# Designing a minibinder against an IS110 family transposase: what each mutation did

The target is an IS110 family transposase from Bacilli, possibly a single domain of it.

Target sequence: MLYVGIDVAKNKHDVTVIDNTGKMVLNPITITNRKQGFELLHNTLKQLNQNCLIAMEDTGHYALNLLTFLHQNNYQIYTYNPLLIKEFTKSLSLRKTKTDKKDA

Starting binder sequence: SEKKILKFLKKNLKKIKKAGGKIRSSSGFEFEFSSGGEKLSMRELMYLVAAVDAFKKSKSPKFRKQVQKVFKKIQQ

Predicted complex (target, then binder):
Amino acid sequence: MLYVGIDVAKNKHDVTVIDNTGKMVLNPITITNRKQGFELLHNTLKQLNQNCLIAMEDTGHYALNLLTFLHQNNYQIYTYNPLLIKEFTKSLSLRKTKTDKKDA
Amino acid sequence: SEKKILKFLKKNLKKIKKAGGKIRSSSGFEFEFSSGGEKLSMRELMYLVAAVDAFKKSKSPKFRKQVQKVFKKIQQ
């Protein structure tokens, strides 16, 4: 099992791959936020020939194309969505998300 | 391994607790933890995701109970 961390940005994504002992499997890579960059990532992960668990930040539109591509290629993905600081008092009132109830 | 996941969670409990956010799987499973002011590093996020995935998939009652105990502390 490999763990893949993706740091999402507007024009590029930085990718880190570690194994289940926490050891880096390859030097970190940067891919463009375009189909060619997505294909480079996919081919790199295929060559490692192990099951991957992908962790990436959900930054909205910048992540959307990569997320769609990875999903279409049947990767197991977890997204992280940090709480907005300016909405801190509203988050204490526990604003509902649609997924807490519907994911059973 | 499950032993290494538990070691990570216990060692990093304070950092994870101080971080804020929500982790969502592509299947729609969610783990929400308390808001803080600190950011998780990418490595810490990758290990936390590994812990959430292992908890979801594990059939070991002992492992699930141990992880659940740590998750409850993170979510307080």

Every structure and outcome below was computed, not measured: a structure prediction model built each complex, and its confidence in the interface was used to infer what each sequence change did.

## 1. S1T, R24N and R43E

The first candidate carried three mutations in the binder: S1T, R24N and R43E. Together they were predicted to be severely damaging, so the starting design remained the current lead.

In that lead, binder S1 sat in a loop and only brushed target N20. R24, on the binder's first strand, paired backbone to backbone with target T79 and made a second backbone H-bond to the same residue. R43, on the second helix, used its side chain to H-bond to the backbone of target G22. With all three changed, the model could no longer place the binder reliably, so there are no new contacts to read. R43E swapped a positive side chain for a negative one at a working H-bond, which may have contributed, but the three effects cannot be separated.

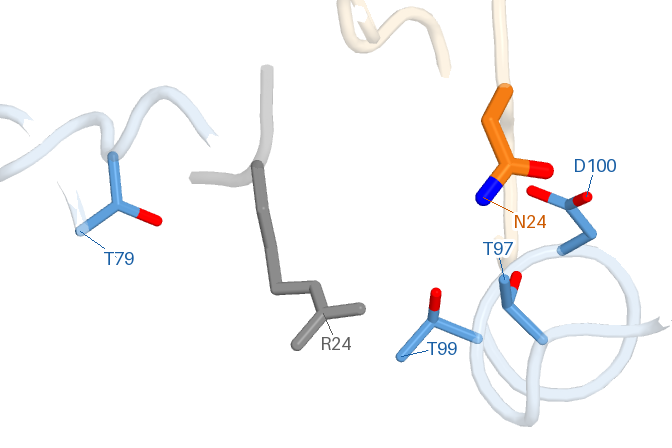
Close-up of R24N laid onto the earlier design's pose, with the old side chain in gray, the new one in orange and target residues T79, T97, T99 and D100 in blue. Here and below, any dashes link polar atoms that lie close in one sampled model; only those that persist from model to model count as bonds in the text.

## 2. F29R

The next candidate had one mutation, F29R, on the binder's second strand. It was predicted to weaken binding, and the current lead did not change.

F29 had no lasting contact with the target, so no interface contact was there to lose. Even so, the model lost confidence in where the binder sat. One inference is that a large aromatic side chain helped the binder hold its own shape, and that a charged arginine was a poor substitute. The contacts alone do not show this.

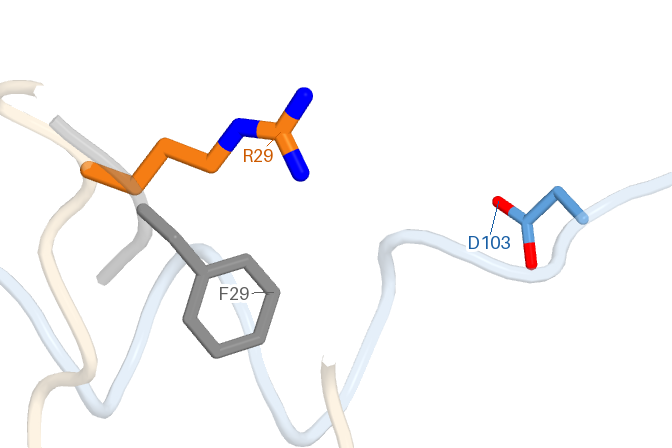
Close-up of F29R, with the old side chain in gray, the new one in orange and target residue D103 in blue.

## 3. E30K, L45D and K57E

This candidate combined E30K on the second strand with L45D and K57E on the second helix. The combination was expected to hurt badly, and the starting design was kept again.

Binder L45 had rested against the ring of target Y80, while the side chain of K57 H-bonded to target Q76. E30 had no steady partner on the target. No dependable arrangement came back for the triple mutant. L45D put a negative charge where a greasy side chain had met an aromatic ring, a plausible source of trouble, although K57E also reversed a charge at a contact and no single mutation can be blamed.

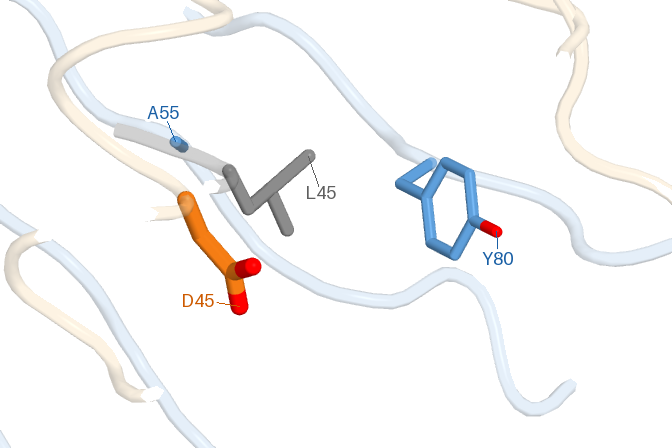
Close-up of L45D laid onto the earlier design's pose, with the old side chain in gray, the new one in orange and target residues A55 and Y80 in blue.

## 4. G20S

Here a single mutation, G20S, was made in the loop just before the binder's first strand. It was predicted to strengthen binding by a large margin, and G20S was carried forward in the new current lead.

The contact at position 20 itself did not change: the backbone of G20 had H-bonded to target Y80, and so did the backbone of S20. The differences were elsewhere, because the whole binder shifted on the target. Binder K39 formed a salt bridge with target E57 and lay against target P82, and the backbone of L40 gained an H-bond to Y80. Serine is less flexible than glycine, which may have steadied the loop, but the contacts do not show how one small side chain led to the shift.

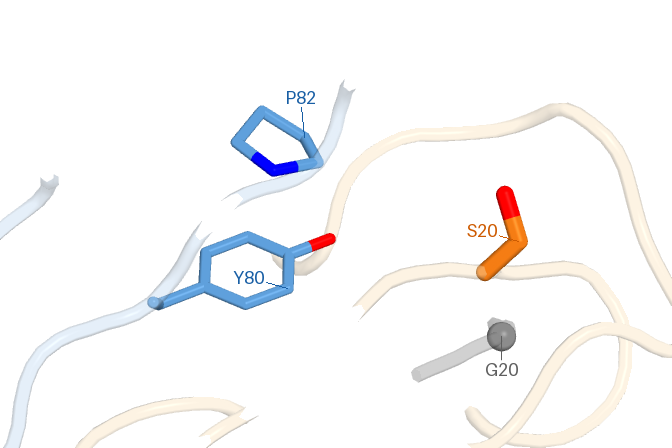
Close-up of G20S, with the old side chain in gray, the new one in orange and target residues Y80 and P82 in blue.

## 5. S34D, D53P and F71A

Three mutations were added to the G20S design: S34D in a loop, D53P on the second helix and F71A on the third. The candidate was predicted to be heavily damaged, so the current lead stood.

Only D53 had been in steady contact with the target. It lay against L53 and Y78, and its side chain H-bonded to Q76 and Y78. The altered binder could not be positioned with any confidence. Proline tends to break helices and cannot replace aspartate's H-bonds, so D53P is a reasonable suspect. S34D and F71A came along with it, however, and their shares are unknown.

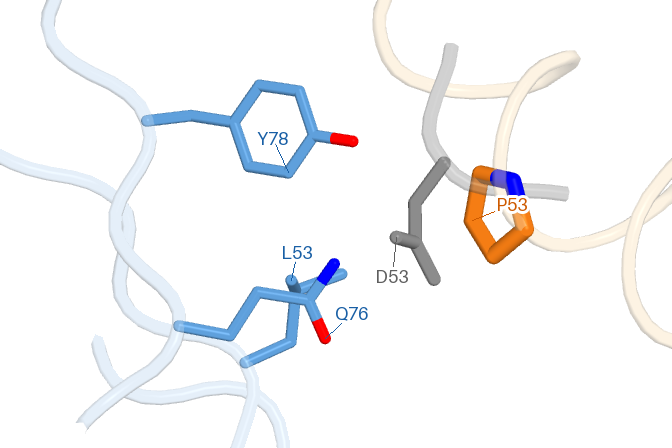
Close-up of D53P laid onto the earlier design's pose, with the old side chain in gray, the new one in orange and target residues L53, Q76 and Y78 in blue.

## 6. R24K

R24K, tried alone, replaced one positive side chain with another on the binder's first strand. It was predicted to be tolerated, with no real change, and the current lead kept R24.

R24 had paired with target T79 backbone to backbone and had made a further backbone H-bond to it. K24 kept the pairing and lost the extra bond. The likely reason so little changed is that the main contact here came from the backbone, which both residues share.

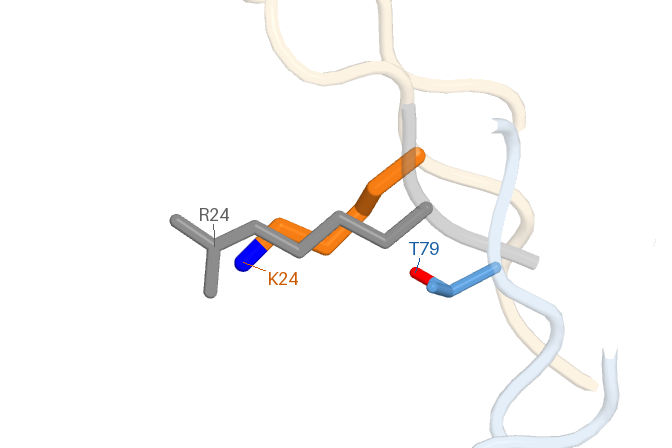
Close-up of R24K, with the old side chain in gray, the new one in orange and target residue T79 in blue.

## 7. K11R, K39I and Y47A

This candidate changed three separate regions of the binder: K11R on the first helix, K39I in the loop before the second helix, and Y47A on that second helix. As a set, the mutations were predicted to be advantageous, and all three joined G20S in the current lead.

K11 had reached nothing steadily, whereas the side chain of R11 H-bonded to the backbone of target T21. K39 gave up its salt bridge with target E57, and I39 instead lay against target Y80 and P82. Y47 had made only a glancing contact with G22, and A47 made none. Binder F8 also came to rest on target I18. The new greasy contact at Y80 and P82 may have offset the lost salt bridge, but the gain belongs to the set.

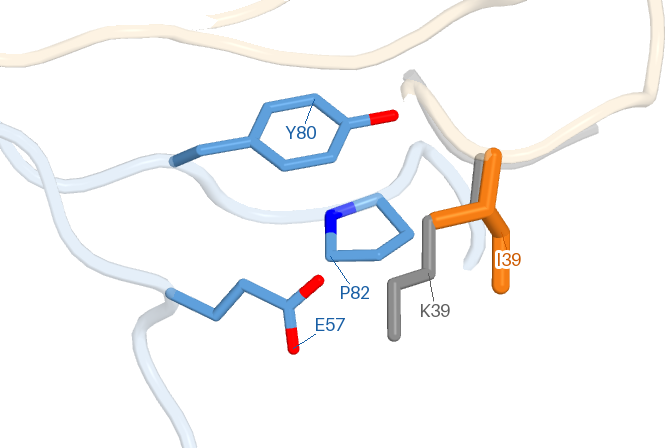
Close-up of K39I, with the old side chain in gray, the new one in orange and target residues E57, Y80 and P82 in blue.

## 8. I5F

I5F enlarged a greasy side chain on the binder's first helix. It was predicted to be damaging, and I5 was retained.

At the site itself, contact increased: I5 had grazed target Y3 and N20, and F5 pressed against both. The losses came elsewhere. Binder K4 left N20, and D53 lost both its H-bond to Y78 and its contact with that ring, while E32 picked up a contact with target L83. The bulkier ring may have been accommodated only by moving the binder away from better contacts.

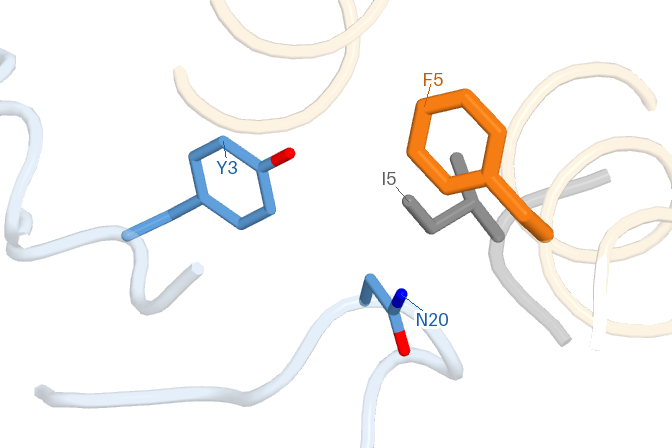
Close-up of I5F, with the old side chain in gray, the new one in orange and target residues Y3 and N20 in blue.

## 9. K15R

K15R exchanged one positive residue for another on the first helix. No meaningful effect on binding was predicted, and the current lead was left alone.

Neither K15 nor R15 had a steady contact with the target. A swap that preserves charge, away from the interface, gives little reason to expect a change.

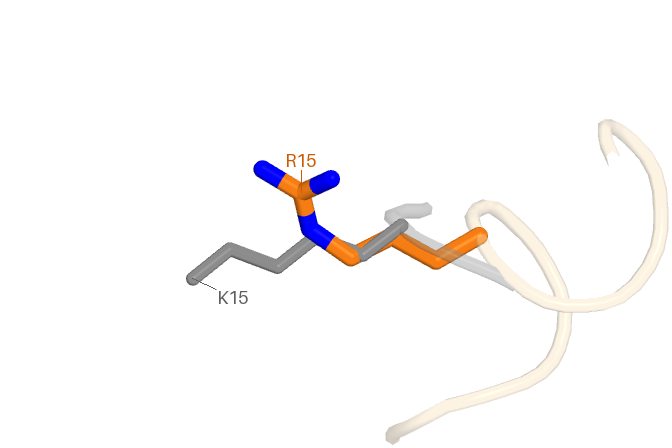
Close-up of K15R, with the old side chain in gray and the new one in orange; no target residue is close enough to be drawn.

## 10. K22F, R24K and I39K

This candidate paired K22F and R24K on the first strand with I39K, which restored the lysine originally found in that loop. The trio was predicted to be tolerated, with no clear gain or loss, and none of it was adopted.

Position 22 kept its backbone pairing with target N81, and the phenylalanine ring added contact with the same residue. K24 kept its pairing with T79. K39 regained the salt bridge with target E57 while still touching Y80 and P82. Lysine and isoleucine each have a plausible way to meet this patch, one through charge and the other through greasy contact, though a combined result cannot prove that they are equal.

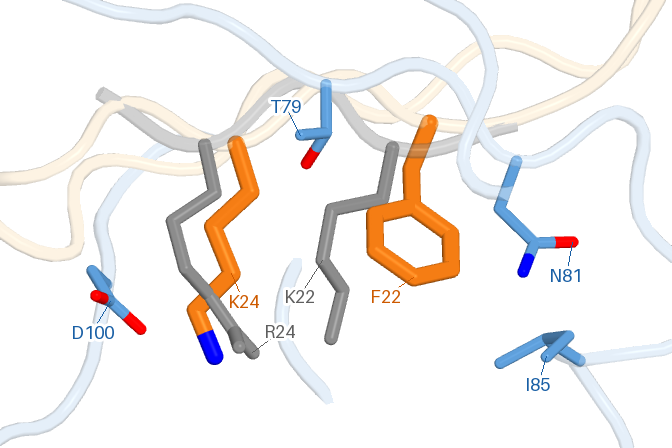
Close-up of K22F and R24K, with the old side chains in gray, the new ones in orange and target residues T79, N81, I85 and D100 in blue.

## 11. V52L and Q66L

Two mutations were tested together: V52L on the second helix and Q66L on the third. The pair was expected to help, and both were carried into the current lead.

The interface does not explain why. V52 had lain against target Y78, and L52 touched it only lightly. Position 66 had no steady target contact before or after. Any benefit may have come from within the binder, since both mutations added greasy bulk, but neither was tested alone.

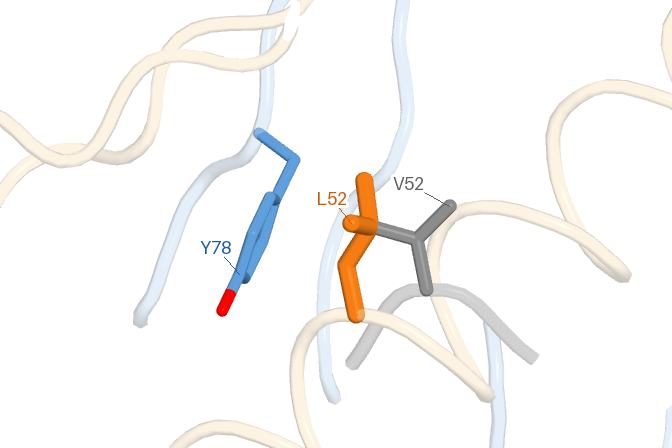
Close-up of V52L, with the old side chain in gray, the new one in orange and target residue Y78 in blue.

## 12. S20V

S20V returned to the loop position changed earlier from glycine to serine. It was predicted to be severely damaging, and S20 stayed.

The backbone of S20 had H-bonded to target Y80. With valine there, the model found no trustworthy placement. Glycine had made the same bond without any side chain, so the serine hydroxyl is not strictly required for it. Valine's greasy, branched bulk is the more likely problem in this loop.

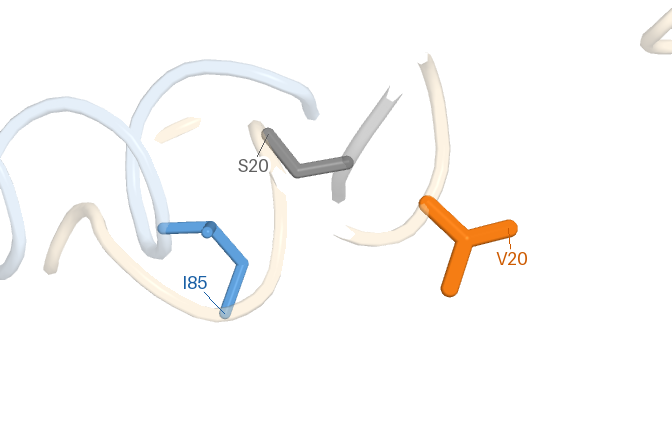
Close-up of S20V laid onto the earlier design's pose, with the old side chain in gray, the new one in orange and target residue I85 in blue.

## 13. K22L, L52I and K57M

This candidate joined K22L on the first strand to L52I and K57M on the second helix. The combination was predicted to weaken binding greatly, and the current lead held.

K22 had paired with target N81 through its backbone, L52 had lightly touched Y78, and the side chain of K57 had H-bonded to Q76. None of these contacts could be followed, because the predicted placement was unreliable. Methionine lacks the charged group that lysine offered to Q76, so K57M may have mattered, but the other two mutations cannot be ruled out.

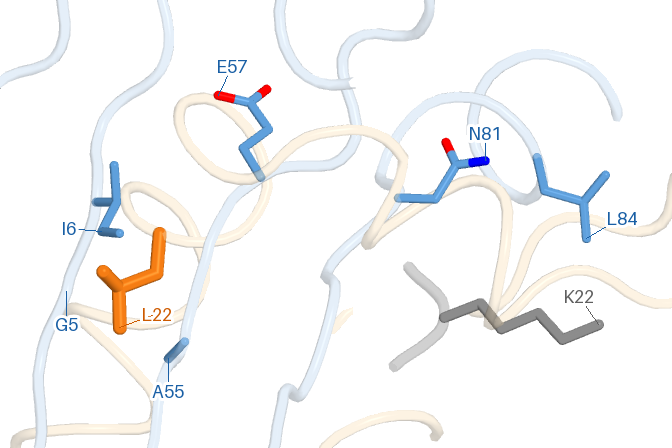
Close-up of K22L laid onto the earlier design's pose, with the old side chain in gray, the new one in orange and target residues G5, I6, A55, E57, N81 and L84 in blue.

## 14. F29L

F29L replaced an aromatic side chain with a smaller greasy one on the second strand. It was predicted to be tolerated, leaving binding about level, and the current lead kept F29.

Both side chains made only marginal contact with target Y78. Binder R24 lost its additional backbone H-bond to T79, with no evident cost. Since arginine had done worse here, a greasy side chain may be what this position needs, more than an aromatic one.

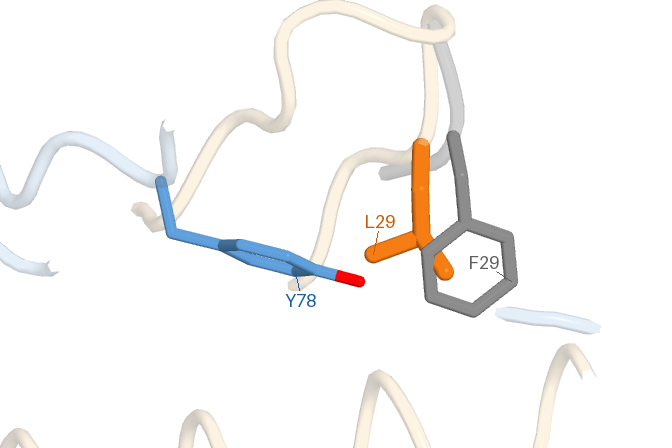
Close-up of F29L, with the old side chain in gray, the new one in orange and target residue Y78 in blue.

## 15. K57D

K57D was a single mutation on the second helix. It was predicted to be strongly damaging, so K57 remained.

The H-bond from K57 to target Q76 disappeared, and D57 found no steady partner. The binder also shifted: K4 lost T21, I5 lost N20 and I39 lost Y80, while M46 gained contact with Y3. Aspartate is shorter than lysine and oppositely charged, which probably made it a poor replacement at Q76.

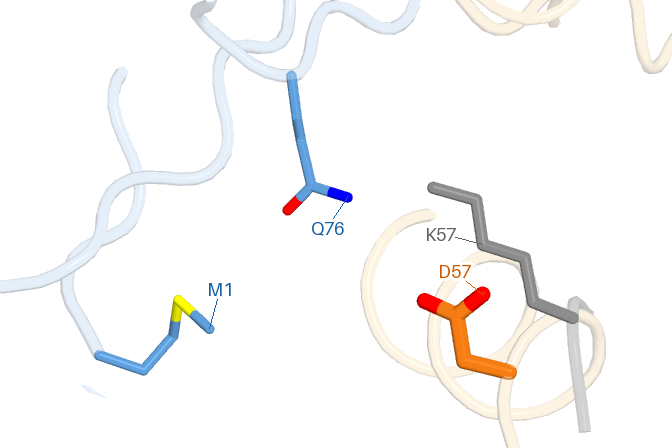
Close-up of K57D, with the old side chain in gray, the new one in orange and target residues M1 and Q76 in blue.

## 16. S34Q

S34Q lengthened a polar side chain in the loop between the binder's strands. Its predicted effect was neutral, and S34 was kept.

S34 had no steady contact with the target, and Q34 managed only a faint one with I85. So slight a contact would not be expected to add much.

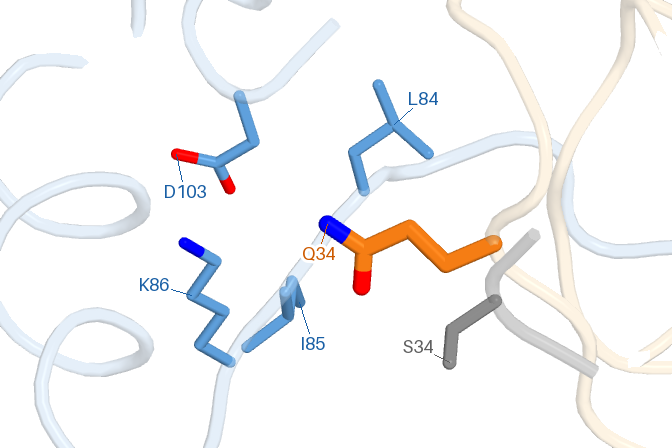
Close-up of S34Q, with the old side chain in gray, the new one in orange and target residues L84, I85, K86 and D103 in blue.

## 17. F8M and E32K

This candidate combined F8M on the first helix with E32K on the second strand. The pair was predicted to be severely damaging, and the current lead was unchanged.

F8 had lain against target I18, T21 and G22, while E32 had no steady contact. The model could not settle the mutated binder on the target. Losing the aromatic ring at position 8 may have hurt, but E32K also reversed a charge, and the two were never separated.

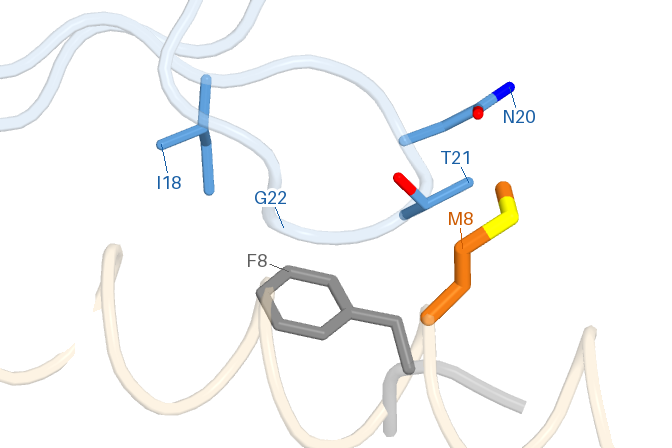
Close-up of F8M laid onto the earlier design's pose, with the old side chain in gray, the new one in orange and target residues I18, N20, T21 and G22 in blue.

## The best design

The best design was the candidate from trial 11. It carried G20S, K11R, K39I, Y47A, V52L and Q66L, and was predicted to bind far better than the starting design.

Final binder sequence: SEKKILKFLKRNLKKIKKASGKIRSSSGFEFEFSSGGEILSMRELMALVAALDAFKKSKSPKFRKLVQKVFKKIQQ

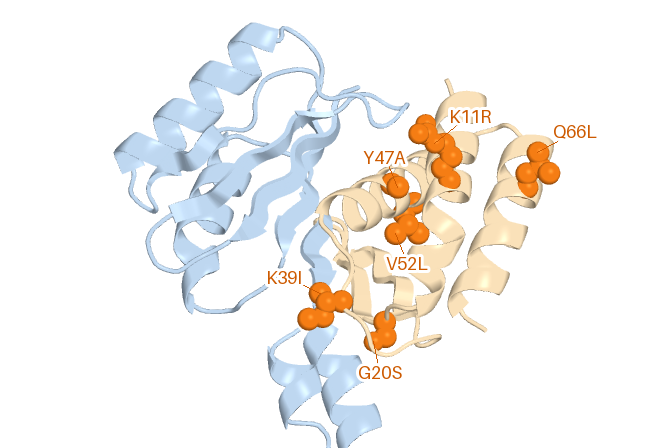
The whole final complex, with the target in pale blue, the binder in pale orange and the side chains that differ from the start as orange spheres.

## What this target wants from a binder

The predictions favor a binder whose first strand pairs with the target strand running from I77 to N81. Binder K22, R24 and S26 do this through their backbones, so side chains have some freedom: R24K was tolerated alone, and K22F was tolerated in company. That freedom has limits, since K22L and R24N each appeared in a failed combination.

Around that strand, the model favors greasy side chains against target Y78 and Y80. Binder I23, F33, L40, L45 and V49 fill this role, and a charge at position 45 looks risky, though L45D was tested only in a group. At position 39, both isoleucine and lysine appeared in well-ranked designs. Further along the second helix, M42 and M46 cover target G5, I6, D7, T16 and I18. Those two were never varied, so their importance is inferred from contact alone.

The polar contacts deserve care. The clearest case is K57, which reaches target Q76: aspartate was strongly damaging by itself, and glutamate and methionine both appeared in failed sets. D53, which H-bonds to Q76 and Y78, and R43, which H-bonds to the backbone of G22, are also sensible to keep, with less certainty.

On the first helix, the predictions favor isoleucine over phenylalanine at position 5, and F8 is best left in place until F8M is tested alone. In the loop at position 20, serine did best, glycine was weaker and valine was strongly disfavored. Position 29 accepted phenylalanine or leucine but not arginine, a reminder that a residue with little target contact can still matter.